User: A phenylalanine on a loop stands out at this site on a bacterial blue (type 1) copper domain-containing protein.

The target sequence is: MTISRRRLLWAGGGLAALLPALKRPALSAGIVEITMGGRDNGAHVWFDPIGVLVEPGQTIRWTNRDPGNSHTATAYHPRNDDRPQRIPQNAAPWDSDFLLPEESYSLTLTHPGVYDYYCIPHEHAGMVGRIVVGAPVRGGWTEDDRAGDLPEVALRAFPRVDEIMARGIVRRS

The starting minibinder is: MRDKSDDELRRIFASMGDPYEEFIGGAVDLGDPEQLREFLAWLRDPANRAEQDEFFERLAEEQAAAQ

How do the two meet?

Reply: The binder's Met1, Ile12, Met16 and Leu40 gather around that phenylalanine, target Phe98. Binder Lys4 and Arg44 form salt bridges with target aspartates, while helix 4 lies against target Pro121 and His124. All structures and outcomes here are computed predictions, with no experiment behind them.

User: The first step changes the binder by R11E/R44E, in helices 1 and 3. What happens?

Reply: Predicted affinity falls sharply. Binder Arg11 originally rests on target Leu100, while Arg44 touches target Ile120 and pairs with Asp81 and Asp95. The variant cannot be placed reliably, so its contacts are unknown. Repulsion between the new Glu44 and those aspartates is one plausible cause.

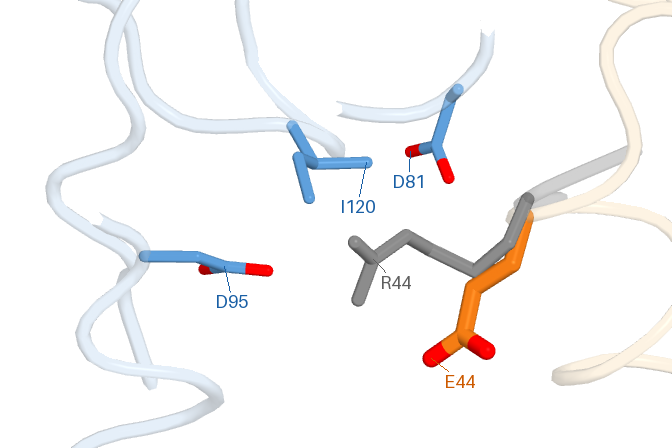
R44E is overlaid on the earlier pose, with the old side chain gray, the new one orange, and target Asp81, Asp95 and Ile120 blue. Each close-up shows one of several predicted models, with close polar atoms joined by dashes; only those that persist from model to model count as bonds in the text.

User: What about I12Y/R44N, in the same helices?

Reply: The predicted effect is strongly negative, again without a dependable pose. Binder Ile12 normally sits against target Phe98, its backbone hydrogen-bonded to Ser70. Tyrosine may crowd that space, and asparagine cannot replace the salt bridges of binder Arg44, but their effects are not separable.

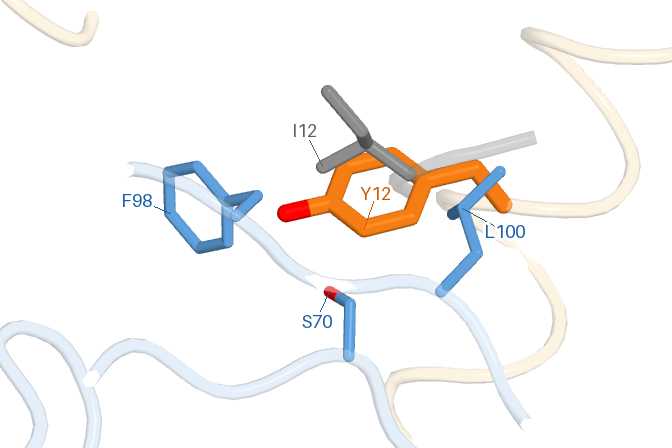
I12Y is overlaid on the earlier pose beside target Ser70, Phe98 and Leu100.

User: And R11E alone?

Reply: Predicted affinity decreases. Glutamate still touches target Leu100, as arginine does, so the contacts do not explain the loss. An added negative charge may be unwelcome near this acidic surface.

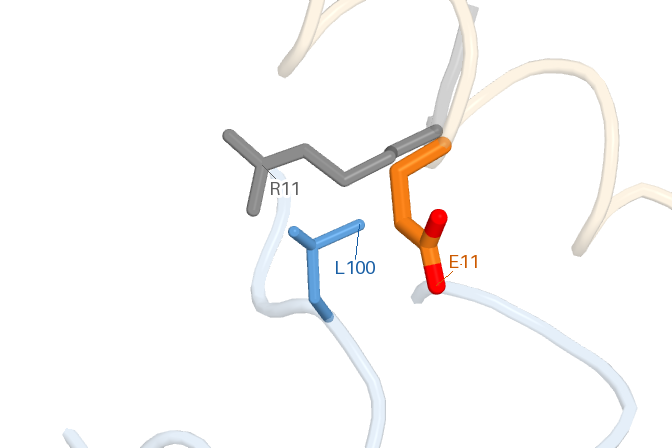
R11E is shown beside target Leu100.

User: How does R11V compare?

Reply: By the model, it is less likely to bind than the start, which remains the running best. Valine also keeps the contact with target Leu100, suggesting that arginine's length or charge offers something more in this design.

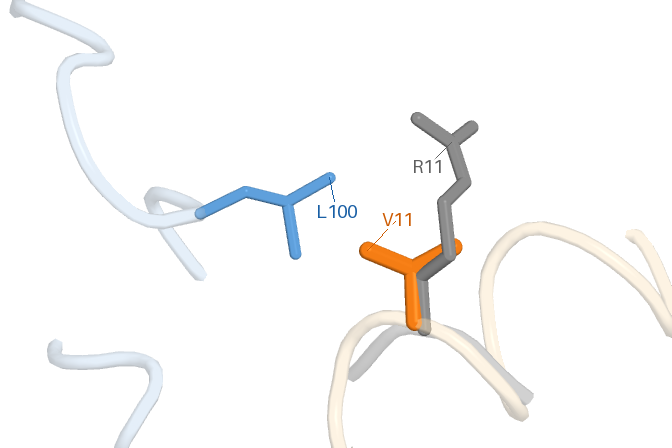
R11V appears next to target Leu100.

User: What does K4Y/Q52K do, in the opening loop and helix 4?

Reply: Predicted affinity rises, making this the running best. Binder Tyr4 trades lysine's salt bridge to target Asp97 for a hydrogen bond, lies against Asp97 and Phe98, and bonds to the Phe98 backbone. A ring tipped with a hydroxyl seems suited to this mixed patch. Binder position 52 goes from grazing target His124 to sitting near the like-charged Arg83. The pose also shifts, bringing binder Arg2 to target Asp97 and Glu103, so neither change earns sole credit.

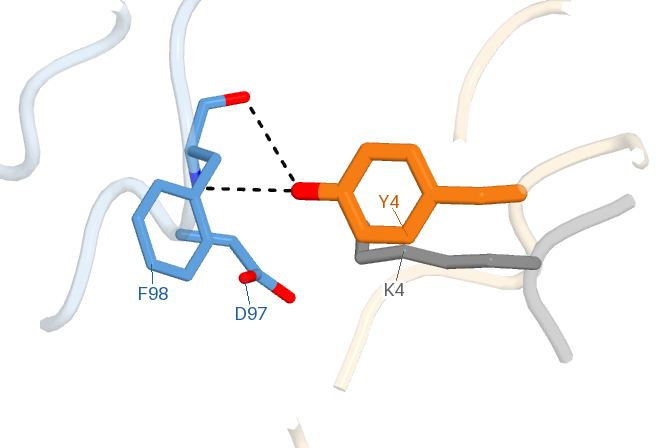
K4Y is shown with target Asp97 and Phe98.

User: With those carried forward, what does A14R in helix 1 do?

Reply: Predicted affinity is essentially unchanged, and the change is not kept. Neither alanine nor arginine makes a lasting contact with the target.

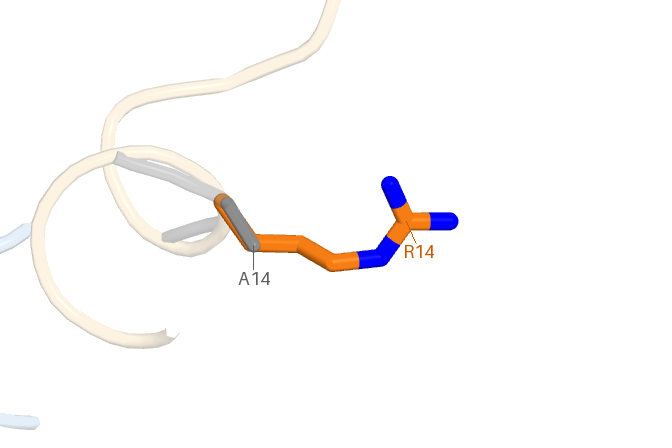
A14R is shown with no target residue near enough to draw.

User: What follows from S15T/D53R, in helices 1 and 4?

Reply: The predicted effect is negative. Binder Thr15 keeps serine's backbone bond to target Asn69 but loses contact with Pro101. Binder Asp53 hydrogen-bonds to target His124, which arginine only brushes. Target Asp81 also switches its salt bridge from binder Arg44 to Lys52. Either change could be responsible.

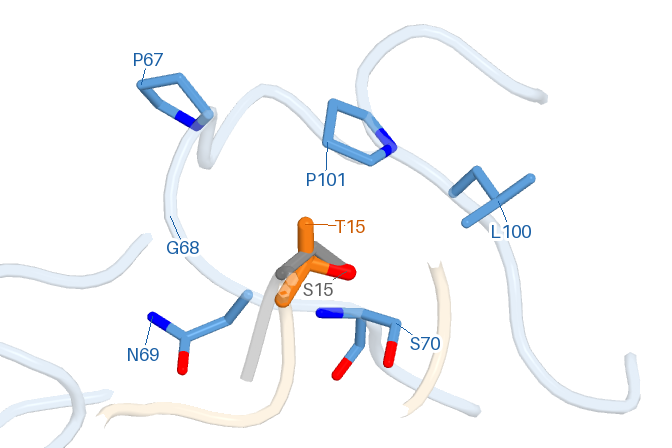
S15T is shown with target Pro67 through Ser70, Leu100 and Pro101.

User: And R11E/S15N, both in helix 1?

Reply: Predicted affinity holds about level, and the running best stands. Binder position 11 stays on target Leu100, while Asn15 exchanges serine's bonds to target Asn69 and Ser70 for contact with Gly68. Since R11E alone is unfavorable in the starting design, either S15N or the newer background may offset it.

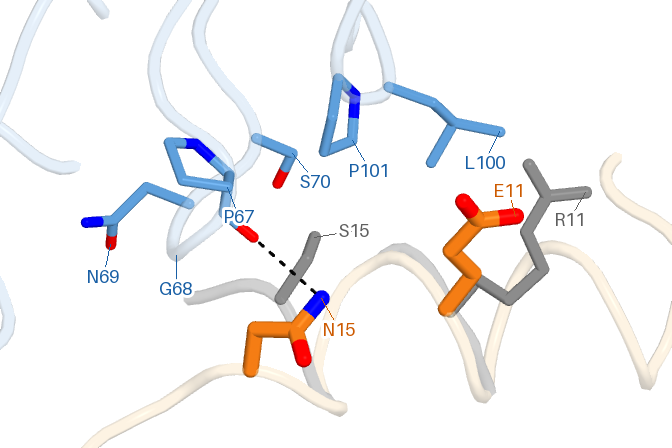
S15N and R11E appear with target Pro67 through Ser70, Leu100 and Pro101.

User: How does A14R/E57R fare, in helices 1 and 4?

Reply: Predicted affinity increases, and both changes join the running best. Binder position 14 still has no stable partner, and Arg57 lies on target His124 as glutamate does. The pose moves, pairing binder Lys52 with target Asp81 and setting binder Ala60 against target His124, while several backbone bonds to the target's Gly68 to Ser70 loop disappear. Added positive charge may suit the acidic site. A14R alone is neutral, which points to E57R or the combination.

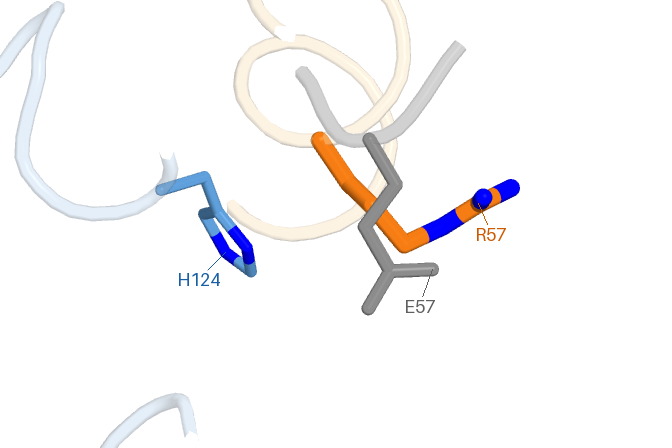
E57R is shown beside target His124.

User: What about S15K/K52Q, which restores the original glutamine?

Reply: The predicted effect is neutral, so neither is kept. Binder Lys15 retains serine's contact with target Asn69 and adds hydrogen bonds to it and the Gly68 backbone. Binder Gln52 gives up the salt bridge to target Asp81. Gain and loss may cancel.

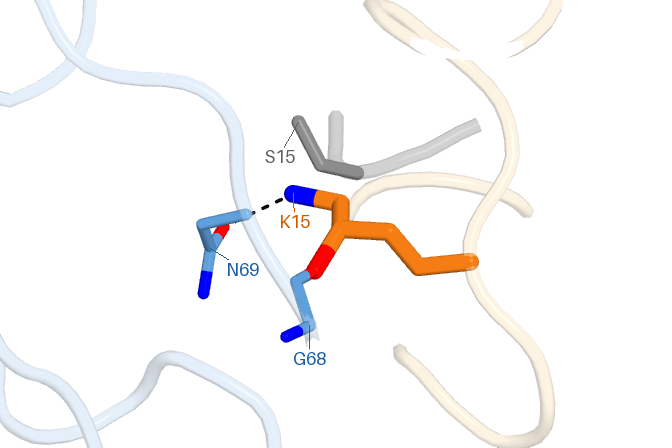
S15K appears with target Gly68 and Asn69, the old binder overlaid on the new pose.

User: What happens with F56Y/L59Y in helix 4?

Reply: The model makes this variant less likely to bind. Binder Phe56 rests on target Ile120 and Pro121, whereas Tyr56 lies against target His124 in a shifted pose. Binder position 59 loses its faint touch on target Pro121. The nonpolar patch may prefer a ring without a hydroxyl, though that change is not isolated.

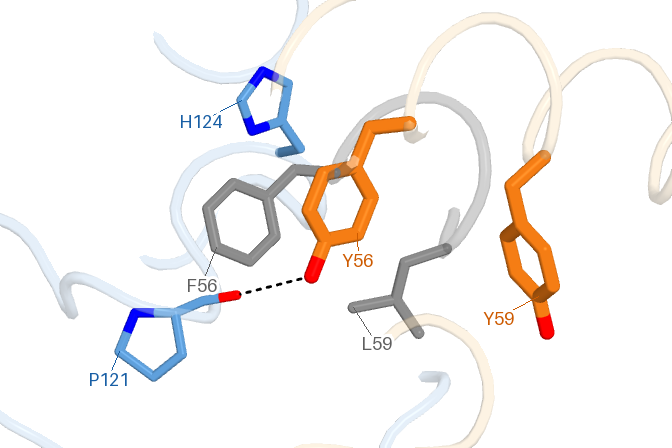
F56Y/L59Y appears with target Pro121 and His124, the old binder overlaid on the new pose.

User: And the loop changes R2M/P46Y?

Reply: Predicted affinity decreases greatly, and no reliable pose emerges. In the running best, binder Arg2 engages target Asp97, the Phe98 backbone and Glu103, while binder Pro46 rests on target Asp81 and Asp82. Methionine cannot form arginine's salt bridge, and replacing proline may loosen its loop.

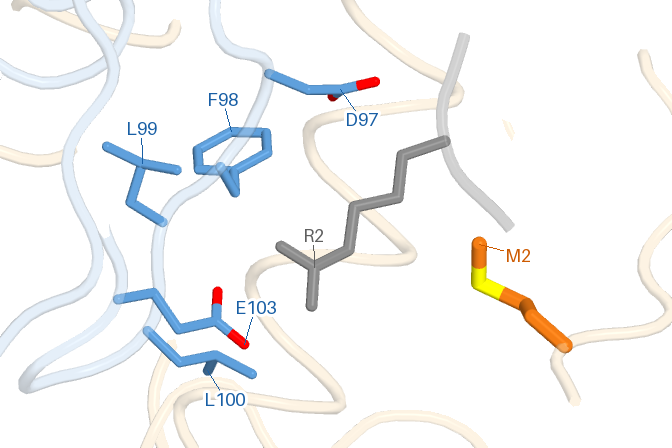
R2M is overlaid on the earlier pose near target Asp97 through Leu100 and Glu103.

User: What does Y4I/D45N do, also in loops?

Reply: The predicted effect is large and negative. Binder Ile4 keeps none of tyrosine's packing or hydrogen bonds with target Asp97 and Phe98. Binder position 45 loses only a glancing contact with target Asp81, so the missing tyrosine is the likelier cause, though unproven.

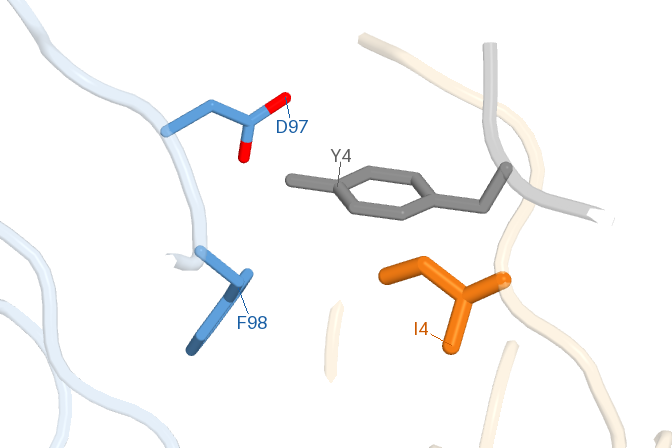
Y4I is shown with target Asp97 and Phe98.

User: How about Q63R, late in helix 4?

Reply: Predicted affinity falls. Binder Gln63 touches target Gly42 and hydrogen-bonds to the Asn41 backbone. Arginine lies on target Gly42 and Ala43 and bonds to His122 instead, while binder Tyr4 loses its packing on target Phe98. The shorter, neutral amide may fit this loop better.

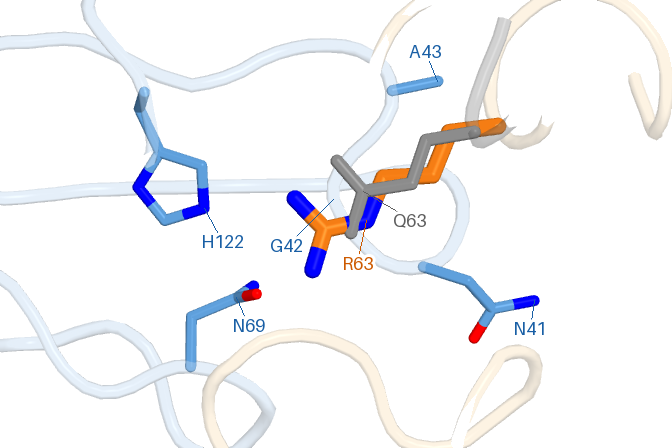
Q63R appears with target Asn41, Gly42, Ala43, Asn69 and His122.

User: What comes of S15N/A60W, in helices 1 and 4?

Reply: Binding becomes less likely, by the model. Binder Asn15 stays on target Asn69, adding a backbone bond and contact with Gly68. Binder Trp60 reaches target Ala43 as well as alanine's partners, His124 and Ala125. However, binder Arg57 and Gln63 lose packing contacts, so the bulky ring may displace its neighbors.

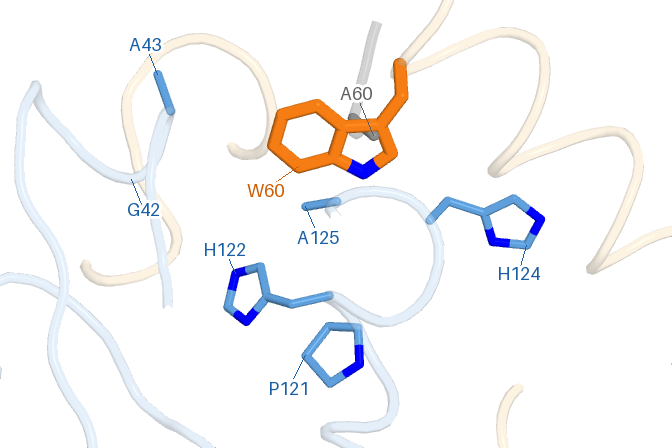
A60W is shown with target Gly42, Ala43, Pro121, His122, His124 and Ala125.

User: And D3E, in the opening loop?

Reply: The predicted effect is positive, and this becomes the running best. Neither acid contacts the target steadily. Elsewhere, binder Tyr4 and Ile12 gain contact with target Leu100, while binder Leu40 leaves target Phe98 and binder Pro46 leaves target Asp81. The benefit seems indirect, perhaps through how the loop settles.

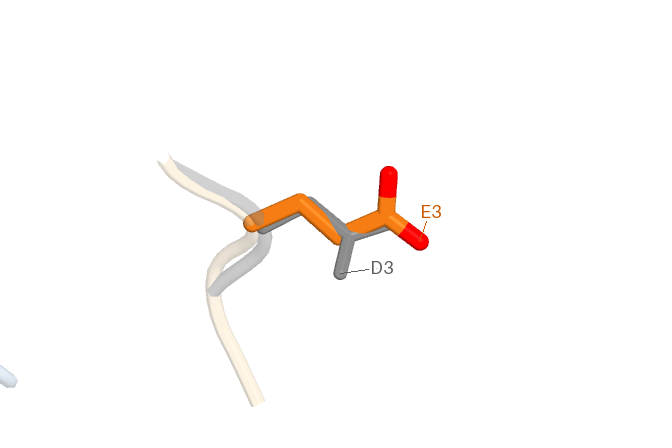
D3E is shown with no target residue close enough to include.

User: What does Y4K/S15P do, in that loop and helix 1?

Reply: Predicted affinity decreases. Binder Lys4 still engages target Phe98 but lacks tyrosine's contacts with Asp97 and Leu100, and binder Arg2 loses hydrogen bonds too. Binder position 15 moves from target Asn69 to Gly68. Proline may also strain the helix, so both changes could contribute.

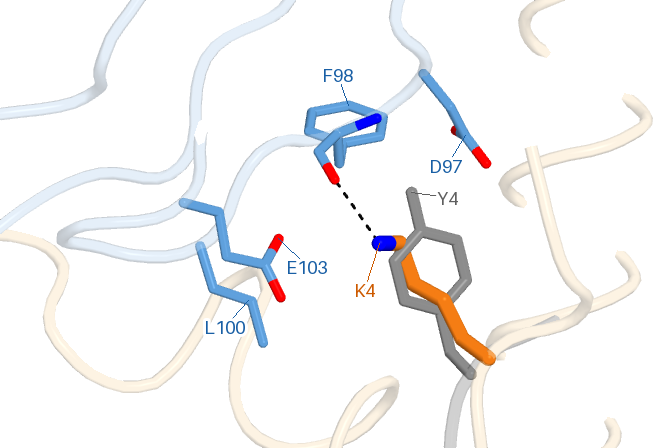
Y4K appears with target Asp97, Phe98, Leu100 and Glu103.

User: How does R2K fare in the same loop?

Reply: This step has a negative predicted effect. Lysine preserves the contacts with target Asp97 and Glu103 but loses arginine's hydrogen bond to the Phe98 backbone, and binder Tyr4 slips off target Leu100. Charge alone seems insufficient, perhaps because arginine's broad tip can serve two partners at once.

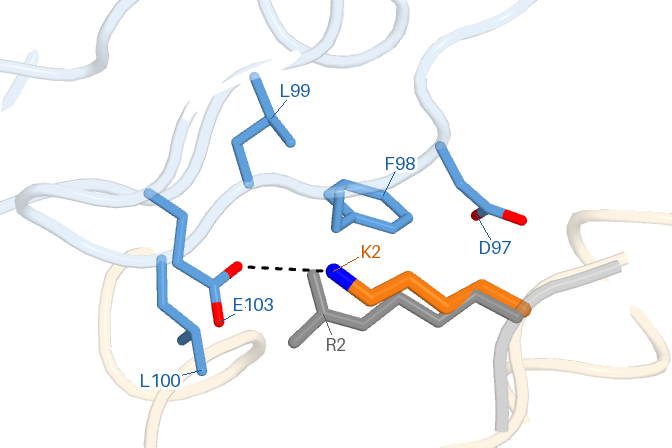
R2K is shown with target Asp97 through Leu100 and Glu103.

User: And G17A, in the loop after helix 1?

Reply: Predicted affinity stays about the same, as does neither residue's distance from any steady target partner matter much: both make no lasting contact. Binder Ser15 loses its contact with target Asn69 at no evident cost, and the running best is retained.

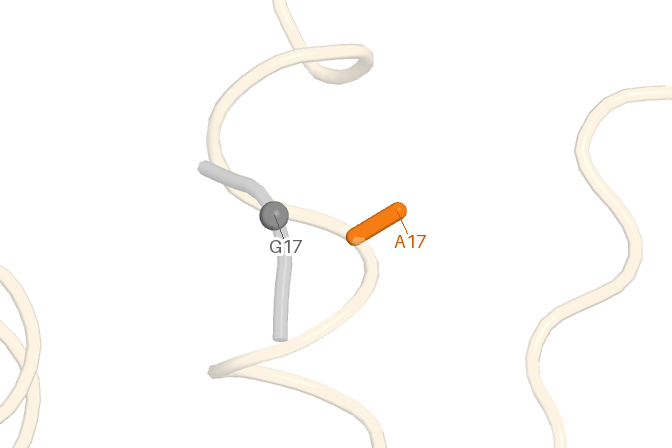
G17A is shown without any target residue in drawing range.

User: Which design comes out best overall?

Reply: The one carrying D3E/K4Y/A14R/Q52K/E57R, which has a confidently modelled interface and is far more likely to bind than the start, by the model.

Its sequence is: MREYSDDELRRIFRSMGDPYEEFIGGAVDLGDPEQLREFLAWLRDPANRAEKDEFFRRLAEEQAAAQ

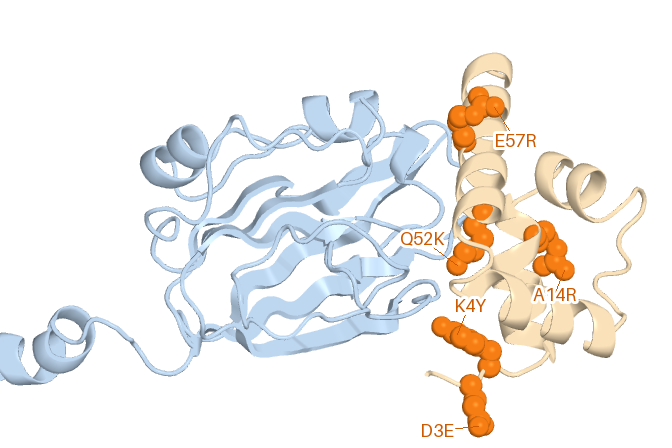
The final complex shows the target in pale blue and the binder in pale orange, with side chains that differ from the start as orange spheres.

User: What does this target want from a binder?

Reply: The predictions favor a close hold on the target's Asp97 to Leu100 loop. Binder Arg2 supplies charge and hydrogen bonds, Tyr4 adds a ring with a hydroxyl, and the nonpolar Ile12, Met16 and Leu43 surround target Phe98. Binder Arg11 rests on target Leu100.

They also favor positive side chains facing the target's aspartates: binder Arg44, Arg49 and Lys52 pair with target Asp97, Asp149 and Asp81, respectively. Along helix 4, binder Phe56 covers target Ile120 and Pro121, binder Asp53, Arg57 and the small Ala60 meet target His124, and the amide of binder Gln63 bonds to the target's Asn41 backbone.

Binder positions 14 and 17 appear tolerant. The predictions argue against lysine at position 2, arginine at 63 and, in the starting design, glutamate or valine at 11. With less certainty, because those changes come in pairs, they also disfavor replacing binder Tyr4 or Arg44, or adding bulk at 12, 56 or 60.